# Fitting a minibinder to THEM4

A lysine on a target loop stands out at this site, meeting acidic side chains from one of the starting minibinder's helices. The target is the acyl-coenzyme A thioesterase THEM4 from Bacteroidota.

Target sequence: MKIPDEFQHLTPYNMNSYTDSFVSGKQQKYIELQYYRDENSLKFYARVLFHVETQGAPGIVHGGAIASVLDETMGAVSFLNKMPAVTASLTVNYHRPLPVEKTVYIITQVEKTEGRKIYIIGKMVDKNQRLFADSKGIFVKVPNERIGL

Starting binder: GFEDFDEDFANLTDEQKKQLIEENKELVKRLKKNQAKQVKMFEKELEELKKGGGKDSEEELKEVKEDMEEMKESYAQRIKRIKKQNEELKKRLQ

Folding the sequences together gives this model.
């Protein structure tokens, strides 16, 4: 099966501190997620399969489900830097309806940092590079004791 | 770790195992129904694209066919996994 070229050399990555995450935690059974990391960059990647239970319109993944996975994948870069952050702003543009039971891929990267603000971009594509969504977010660094890390 | 290995099934009572088996049977029924609905929706989309007949329609036809086959495979694998889980639960009740 064809996959995006940038995924062919990535190492699977597990985020242990996210074991109770609404998105990737073990209580959640309707979104299959595998995170990936390039050892040579701070980019973060995910392979995602949304099961039918995540639908909004029949057969189409709910926009909120898409947004939640983009938000978590984008925010993961702050975890890699041991700088916990929370979402201050998330903008998602939806380009194509995403059918349930279809595998898609997320690519995120830090665009810039300004003080405690981290600006992160993301996009969601399939194996043929069709663009389903893109996103921009502002994440704000917080002290560990404020979020229990 | 060793401690997490059988936790989901090892901690269930026989009554809880029986309930999970029935819930899984109902889930399989719902998944088959949802799959059938989605196949009909994809087939309708393919028919509409064939009526269009343009060059852009041919590329979109290929994309829709690929999405339909991927969806069928995803449902099949999920149903297989659930049925395997039920087989294991039934073994533990004996």
């Amino acid at each position: 099966m064809k996959i995006p070229d940038e995924f062919q050399h990535l190492t699977p990555y597990n985020m242990n501190s996210y074991t109770d995450s609404f998105v990737s935690g073990k209580q959640q059974k309707y979104i299959e997620l595998q995170y990936y990391r390039d050892e040579n960059s701070l980019k973060f990647y995910a392979r995602v399969l949304f099961h039918v239970e995540t639908q909004g319109a029949p057969g189409i993944v709910h926009g909120g489900a898409i947004a939640s996975v983009l938000d978590e994948t984008m925010g993961a870069v702050s975890f890699l830097n041991k700088m916990p952050a929370v979402t201050a702003s998330l903008t998602v543009n939806y380009h194509r309806p995403l059918p349930v039971e279809k595998t898609v891929y997320i690519i995120t990267q830090v665009e810039k940092t300004e003080g405690r603000k981290i600006y992160i971009i993301g996009k969601m594509v399939d194996k043929n590079q069709r663009l389903f969504a893109d996103s921009k977010g502002i994440f704000v660094k917080v002290p560990n004791e404020r979020i229990g890390l | 770790g060793f401690e997490d290995f059988d936790e989901d099934f090892a901690n269930l009572t026989d009554e809880q195992k029986k309930q999970l088996i029935e819930e899984n049977k109902e889930l399989v029924k719902r998944l088959k129904k949802n799959q059938a609905k989605q196949v009909k929706m994809f087939e309708k989309e393919l028919e509409e694209l064939k009526k269009g007949g343009g060059k852009d329609s041919e590329e979109e036809l290929k994309e829709v066919k690929e999405d339909m086959e991927e969806m069928k495979e995803s449902y099949a694998q999920r149903i297989k996994r659930i049925k395997k889980q039920n087989e294991e639960l039934k073994k533990r009740l004996q």

That lysine is target Lys102. All structures and binding outcomes here are computed, not measured. Each round edits binder residues in the working design, the best so far.

## Helix 3 and the basic patch

Problem: Is predicted binding diminished in the Glu63 to Tyr variant?

Solution: No, it is enhanced, and this becomes the working design. On helix 3, Glu63 forms a salt bridge with target Arg130, whereas Tyr63 lies against both Arg130 and Asn128, probably benefiting from its broad ring. Binder Glu60 also gains a salt bridge to target Arg96.

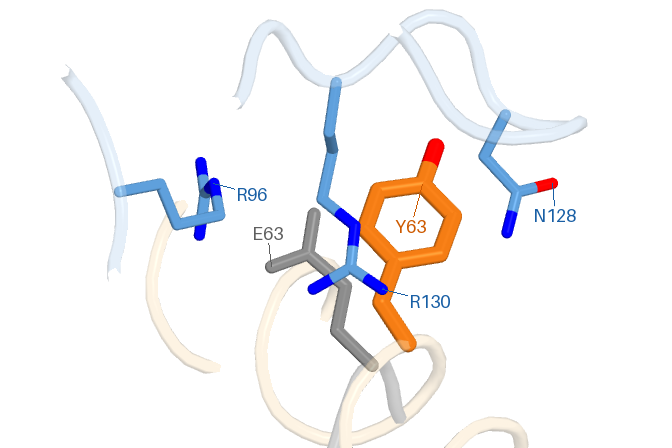
Glu63 to Tyr near target Arg96, Asn128 and Arg130, with the old side chain gray, the new orange and the target's residues blue. Only one of the repeated predictions is pictured each time, with dashes for its possible hydrogen bonds; the discussion ignores those that don't recur across predictions.

Problem: Is predicted binding gained or reduced with Glu60 to Gln?

Solution: Neither; it is about unchanged, and Glu60 stays. The neutral amide gives up salt bridges to target Arg96 and Arg130, so these appear dispensable.

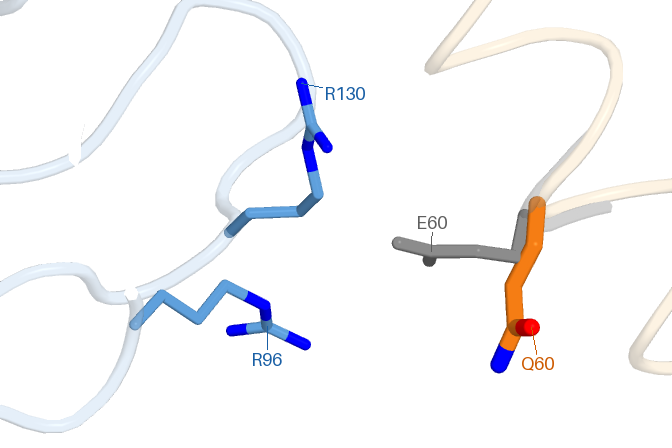
Glu60 to Gln near target Arg96 and Arg130.

## Around the target's glutamates

Problem: Leu31 to Phe, Glu60 to Asp and Ser74 to Asp would together impair recognition. True?

Solution: True, severely in the model, which finds no reliable pose. Leu31, on helix 2, grazes target Val52 and Glu53, while Ser74, on helix 3, hydrogen-bonds to target Glu101. Asp74 might repel that glutamate, but its effect is not isolated.

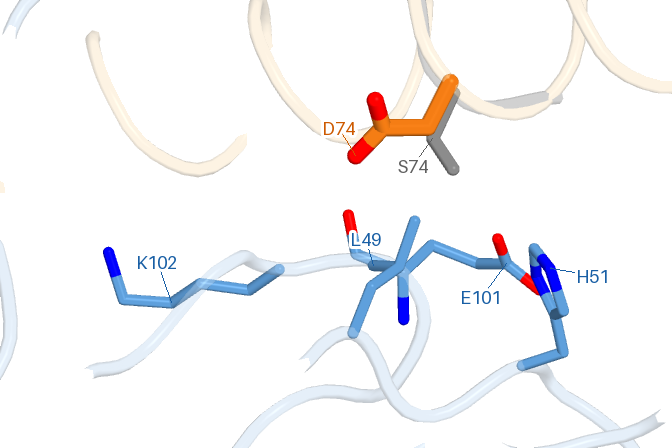
Ser74 to Asp, laid onto the earlier pose, near target His51, Glu101 and Lys102.

Problem: Do Phe2 to His, Tyr75 to Ile and Arg78 to Tyr impair predicted binding?

Solution: Yes, greatly. Ile75 keeps target Glu101 but loses Val52, and Tyr78 trades a salt bridge with target Glu53 for a hydrogen bond and packing. Binder Glu70 also loses its salt bridge to target Lys102. The weakened charge pairing may outweigh a new contact between loop residue His2 and target His51.

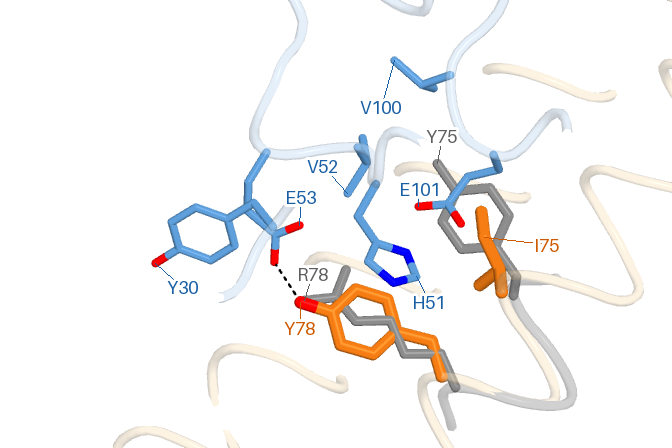
Arg78 to Tyr and Tyr75 to Ile near target His51, Val52, Glu53 and Glu101.

Problem: Indicate whether Glu70 to Val, Arg78 to Glu and Arg81 to Leu raise, lower or preserve predicted binding.

Solution: They lower it sharply, leaving no dependable pose. The original helix 3 residues pair with target Lys102, Glu53 and Glu32, respectively. Removing or reversing these complementary charges is the likely cause.

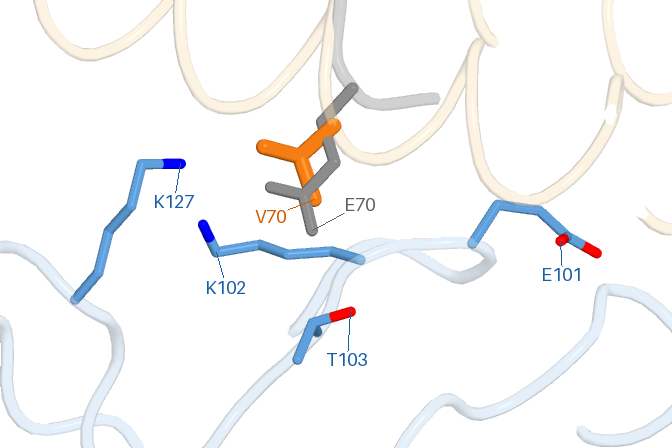
Glu70 to Val, laid onto the earlier pose, near target Lys102, Thr103 and Lys127.

Problem: Is predicted binding diminished with Phe2 to Leu, Leu31 to Val and Tyr75 to Arg?

Solution: Yes, greatly. Position 2 stays off the target, and Val31 loses leucine's light touch. Arg75 loses target Val52 and rests against Glu101 without forming a salt bridge, so its charge seems a poor substitute for the ring.

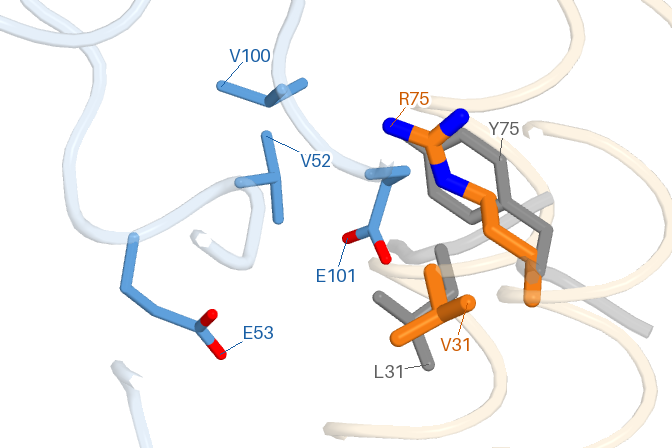
Tyr75 to Arg and Leu31 to Val near target Val52, Glu53 and Glu101.

## Helix 2 and the neighbouring loops

Problem: Is predicted binding gained or reduced with Leu31 to Ile, Gln38 to Phe and Arg81 to Lys?

Solution: Reduced. Phe38 covers target Val52, Pro58, Gly59 and Val100 but cannot keep glutamine's hydrogen bond to the Val100 backbone. Ile31 loses contact, Lys81 only brushes target Glu32, and binder Phe42 leaves target Pro99. The added packing apparently fails to offset the losses.

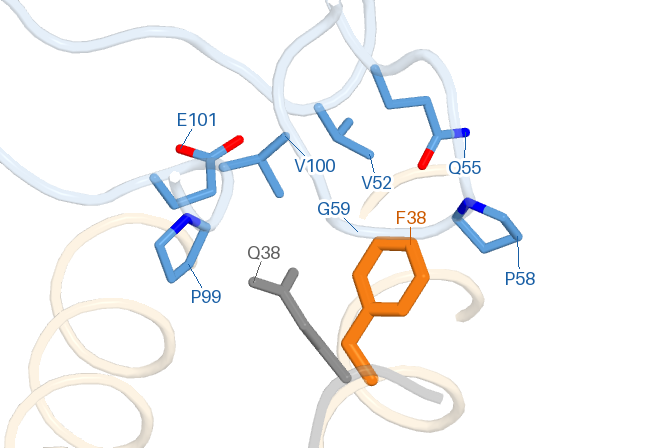
Gln38 to Phe near target Val52, Pro58, Gly59 and Val100.

Problem: Asp67 to Asn would impair recognition. True?

Solution: Not true; predicted recognition holds steady, and Asp67 stays. On helix 3, it forms salt bridges with target Lys102 and Arg130 but sits near the like-charged Asp126. Asn67 hydrogen-bonds to Lys102, and relief from repulsion may balance the lost attraction.

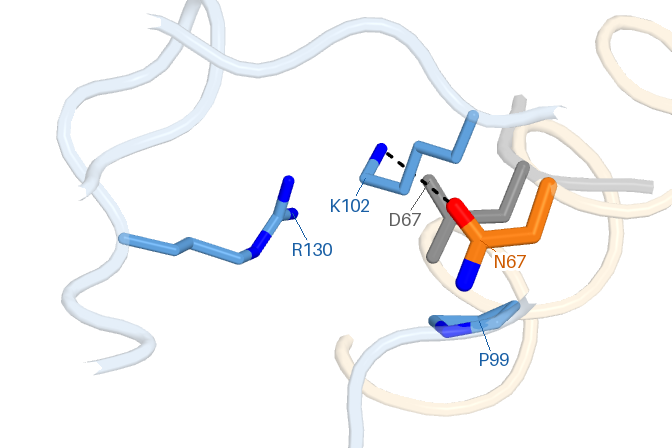
Asp67 to Asn near target Pro99, Lys102 and Arg130.

Problem: Do Leu27 to Lys, Leu31 to Thr and Tyr63 to Ile impair predicted binding?

Solution: Yes. Ile63 retains tyrosine's partners, but positions 27 and 31 lose their slight contact with target Glu53. Binder Glu60, Glu66 and Glu70 also lose polar links to target Arg96, Asn128 and Lys102. No single edit can be blamed.

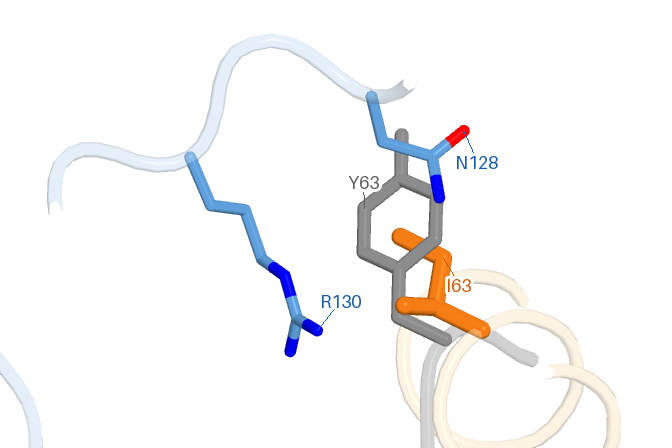
Tyr63 to Ile near target Asn128 and Arg130.

Problem: Indicate whether Asn34 to Ser, Met41 to Arg and Gln85 to Glu raise, lower or preserve predicted binding.

Solution: They raise it, and all three enter the working design. On helix 2, Ser34 touches target Val52 more lightly than asparagine does, and Arg41 takes over methionine's place against target Pro58. Position 85 remains off the target. Binder Gln38 loses its backbone hydrogen bond, and binder Tyr75 leaves Val52. The contacts do not explain the gain.

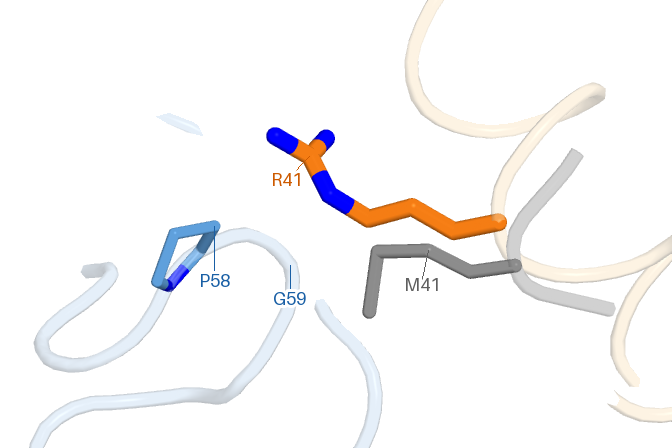
Met41 to Arg near target Pro58 and Gly59.

Problem: Is predicted binding diminished in the Leu31 to Ala variant?

Solution: Yes. Alanine loses the glancing contact with target Val52 and Glu53, although binder Tyr75 regains Val52. Every variant replacing Leu31 fares worse, suggesting that leucine's particular shape supports the interface or the binder's own fold.

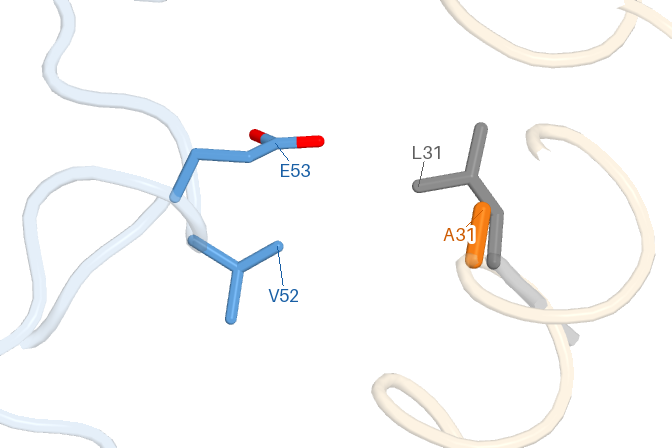
Leu31 to Ala near target Val52 and Glu53.

## Along the face of helix 3

Problem: Is predicted binding gained or reduced with Glu60 to Asp, Tyr63 to Gln and Glu70 to Lys?

Solution: Much reduced, with no trustworthy pose. The edits remove the ring against target Arg130 and put a positive charge where Glu70 meets target Lys102 and the Thr103 backbone. Repulsion is plausible, though untested alone.

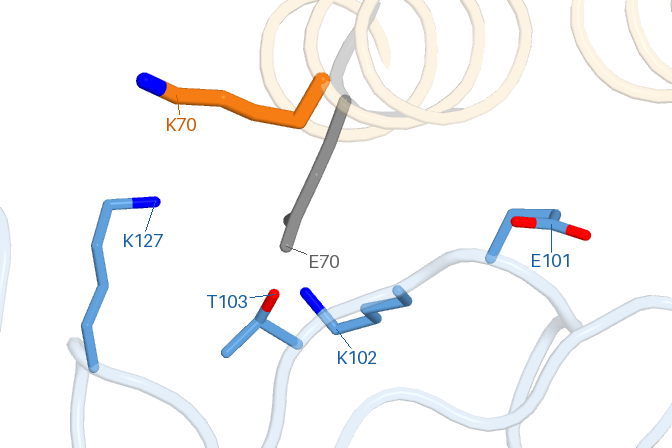
Glu70 to Lys near target Lys102, Thr103 and Lys127.

Problem: Glu66 to Asp would impair recognition. True?

Solution: Not true; predicted recognition is similar, and Glu66 stays. The shorter acid loses the hydrogen bond to target Asn128. That bond may be minor, or offset by a new salt bridge between binder Glu7 and target Lys26.

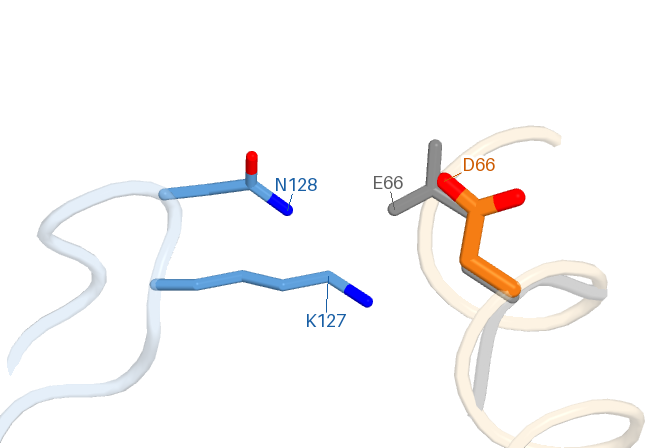
Glu66 to Asp near target Lys127 and Asn128.

Problem: Does Ser74 to Ala impair predicted binding?

Solution: Yes. Alanine still sits against target Glu101 but has no hydroxyl to bond with it. This position seems to need a hydrogen-bond donor, which the earlier aspartate also lacks.

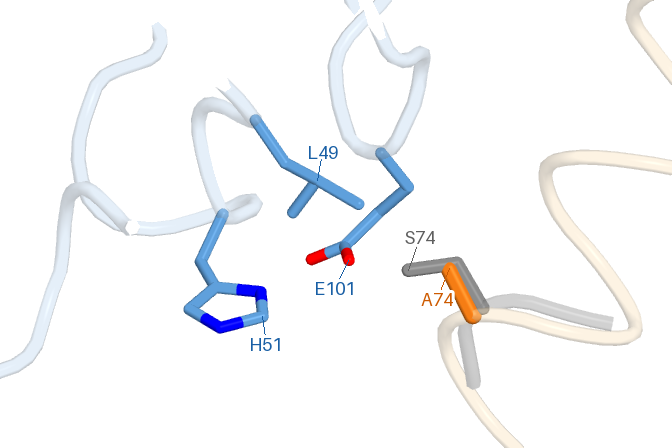
Ser74 to Ala near target Leu49, His51 and Glu101.

## The margins of the interface

Problem: Indicate whether Glu60 to Ala raises, lowers or preserves predicted binding.

Solution: It roughly preserves it, and Glu60 stays. By now the glutamate only skims target Arg96, so there seems little to lose. Binder Glu7 again pairs with target Lys26.

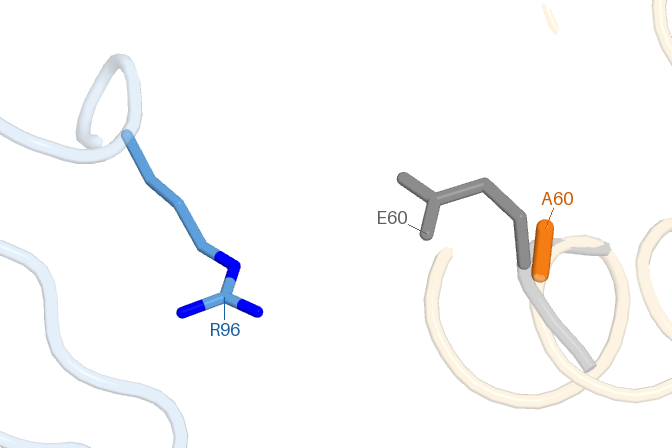
Glu60 to Ala near target Arg96.

Problem: Is predicted binding diminished with Glu3 to Ala, Leu12 to Met and Asp14 to Pro?

Solution: No, it is about the same, and none is kept. These loop and early helix 2 positions have no lasting target contact before or after, which probably explains their tolerance.

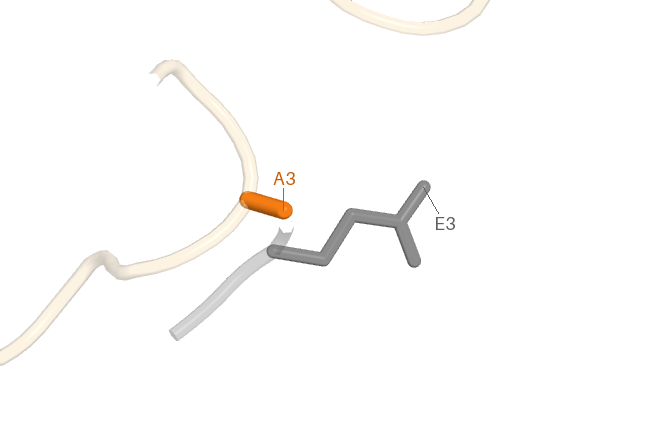
Glu3 to Ala, with no target residue close enough to draw.

Problem: Is predicted binding gained or reduced with Gln38 to Asp?

Solution: Neither, and Gln38 stays. Its hydrogen bond already gone, glutamine merely brushes target Val52, Gln55, Gly59 and Val100. Aspartate keeps all but Gln55, while binder Ser34 and Tyr75 settle against Val52.

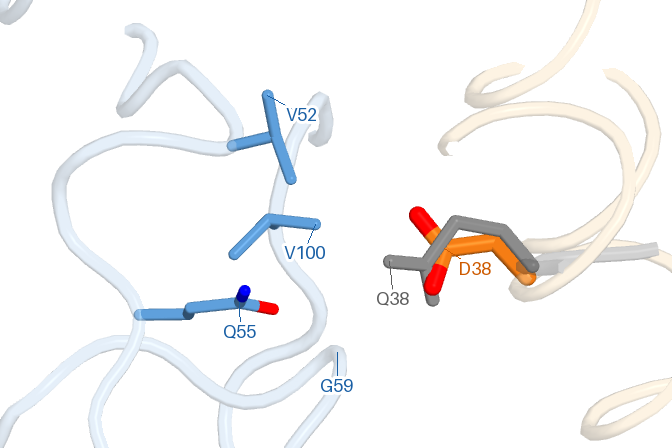
Gln38 to Asp near target Val52, Gln55, Gly59 and Val100.

## What the target wants

The best design carries Glu63 to Tyr, Asn34 to Ser, Met41 to Arg and Gln85 to Glu. Its modelled interface is confident, and it is predicted to bind far better than the start.

Final binder: GFEDFDEDFANLTDEQKKQLIEENKELVKRLKKSQAKQVKRFEKELEELKKGGGKDSEEELKYVKEDMEEMKESYAQRIKRIKKENEELKKRLQ

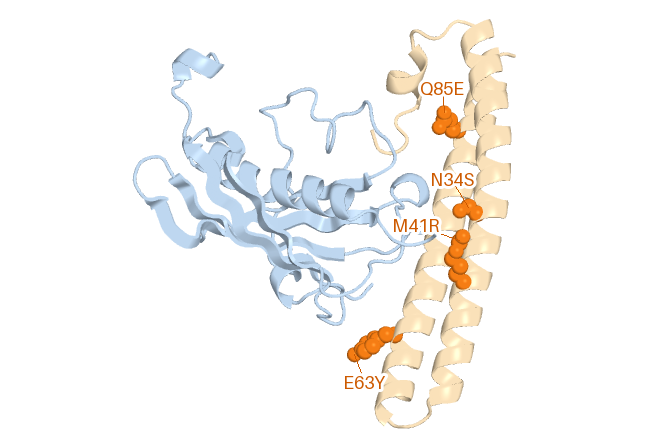
The final complex, with the target pale blue, the binder pale orange and side chains changed from the start as orange spheres.

The predictions favor an interface carried mainly by helix 3: tyrosine at 63 against target Asn128 and Arg130, an acid or amide at 67 facing Lys102, and a small hydrogen-bond donor at 74 for Glu101. On evidence from combined edits only, they also favor glutamate at 70 for target Lys102, tyrosine at 75 against Glu101, and arginine at 78 for Glu53.

On helix 2, they favor keeping Leu31, with Arg41 and Phe42 resting on target Pro58 and Pro99. Binder positions 60 and 66 show some latitude, as does 38 with aspartate. The models argue against shrinking Leu31, removing the Ser74 hydroxyl, or combining edits that undo the charge pairing along helix 3.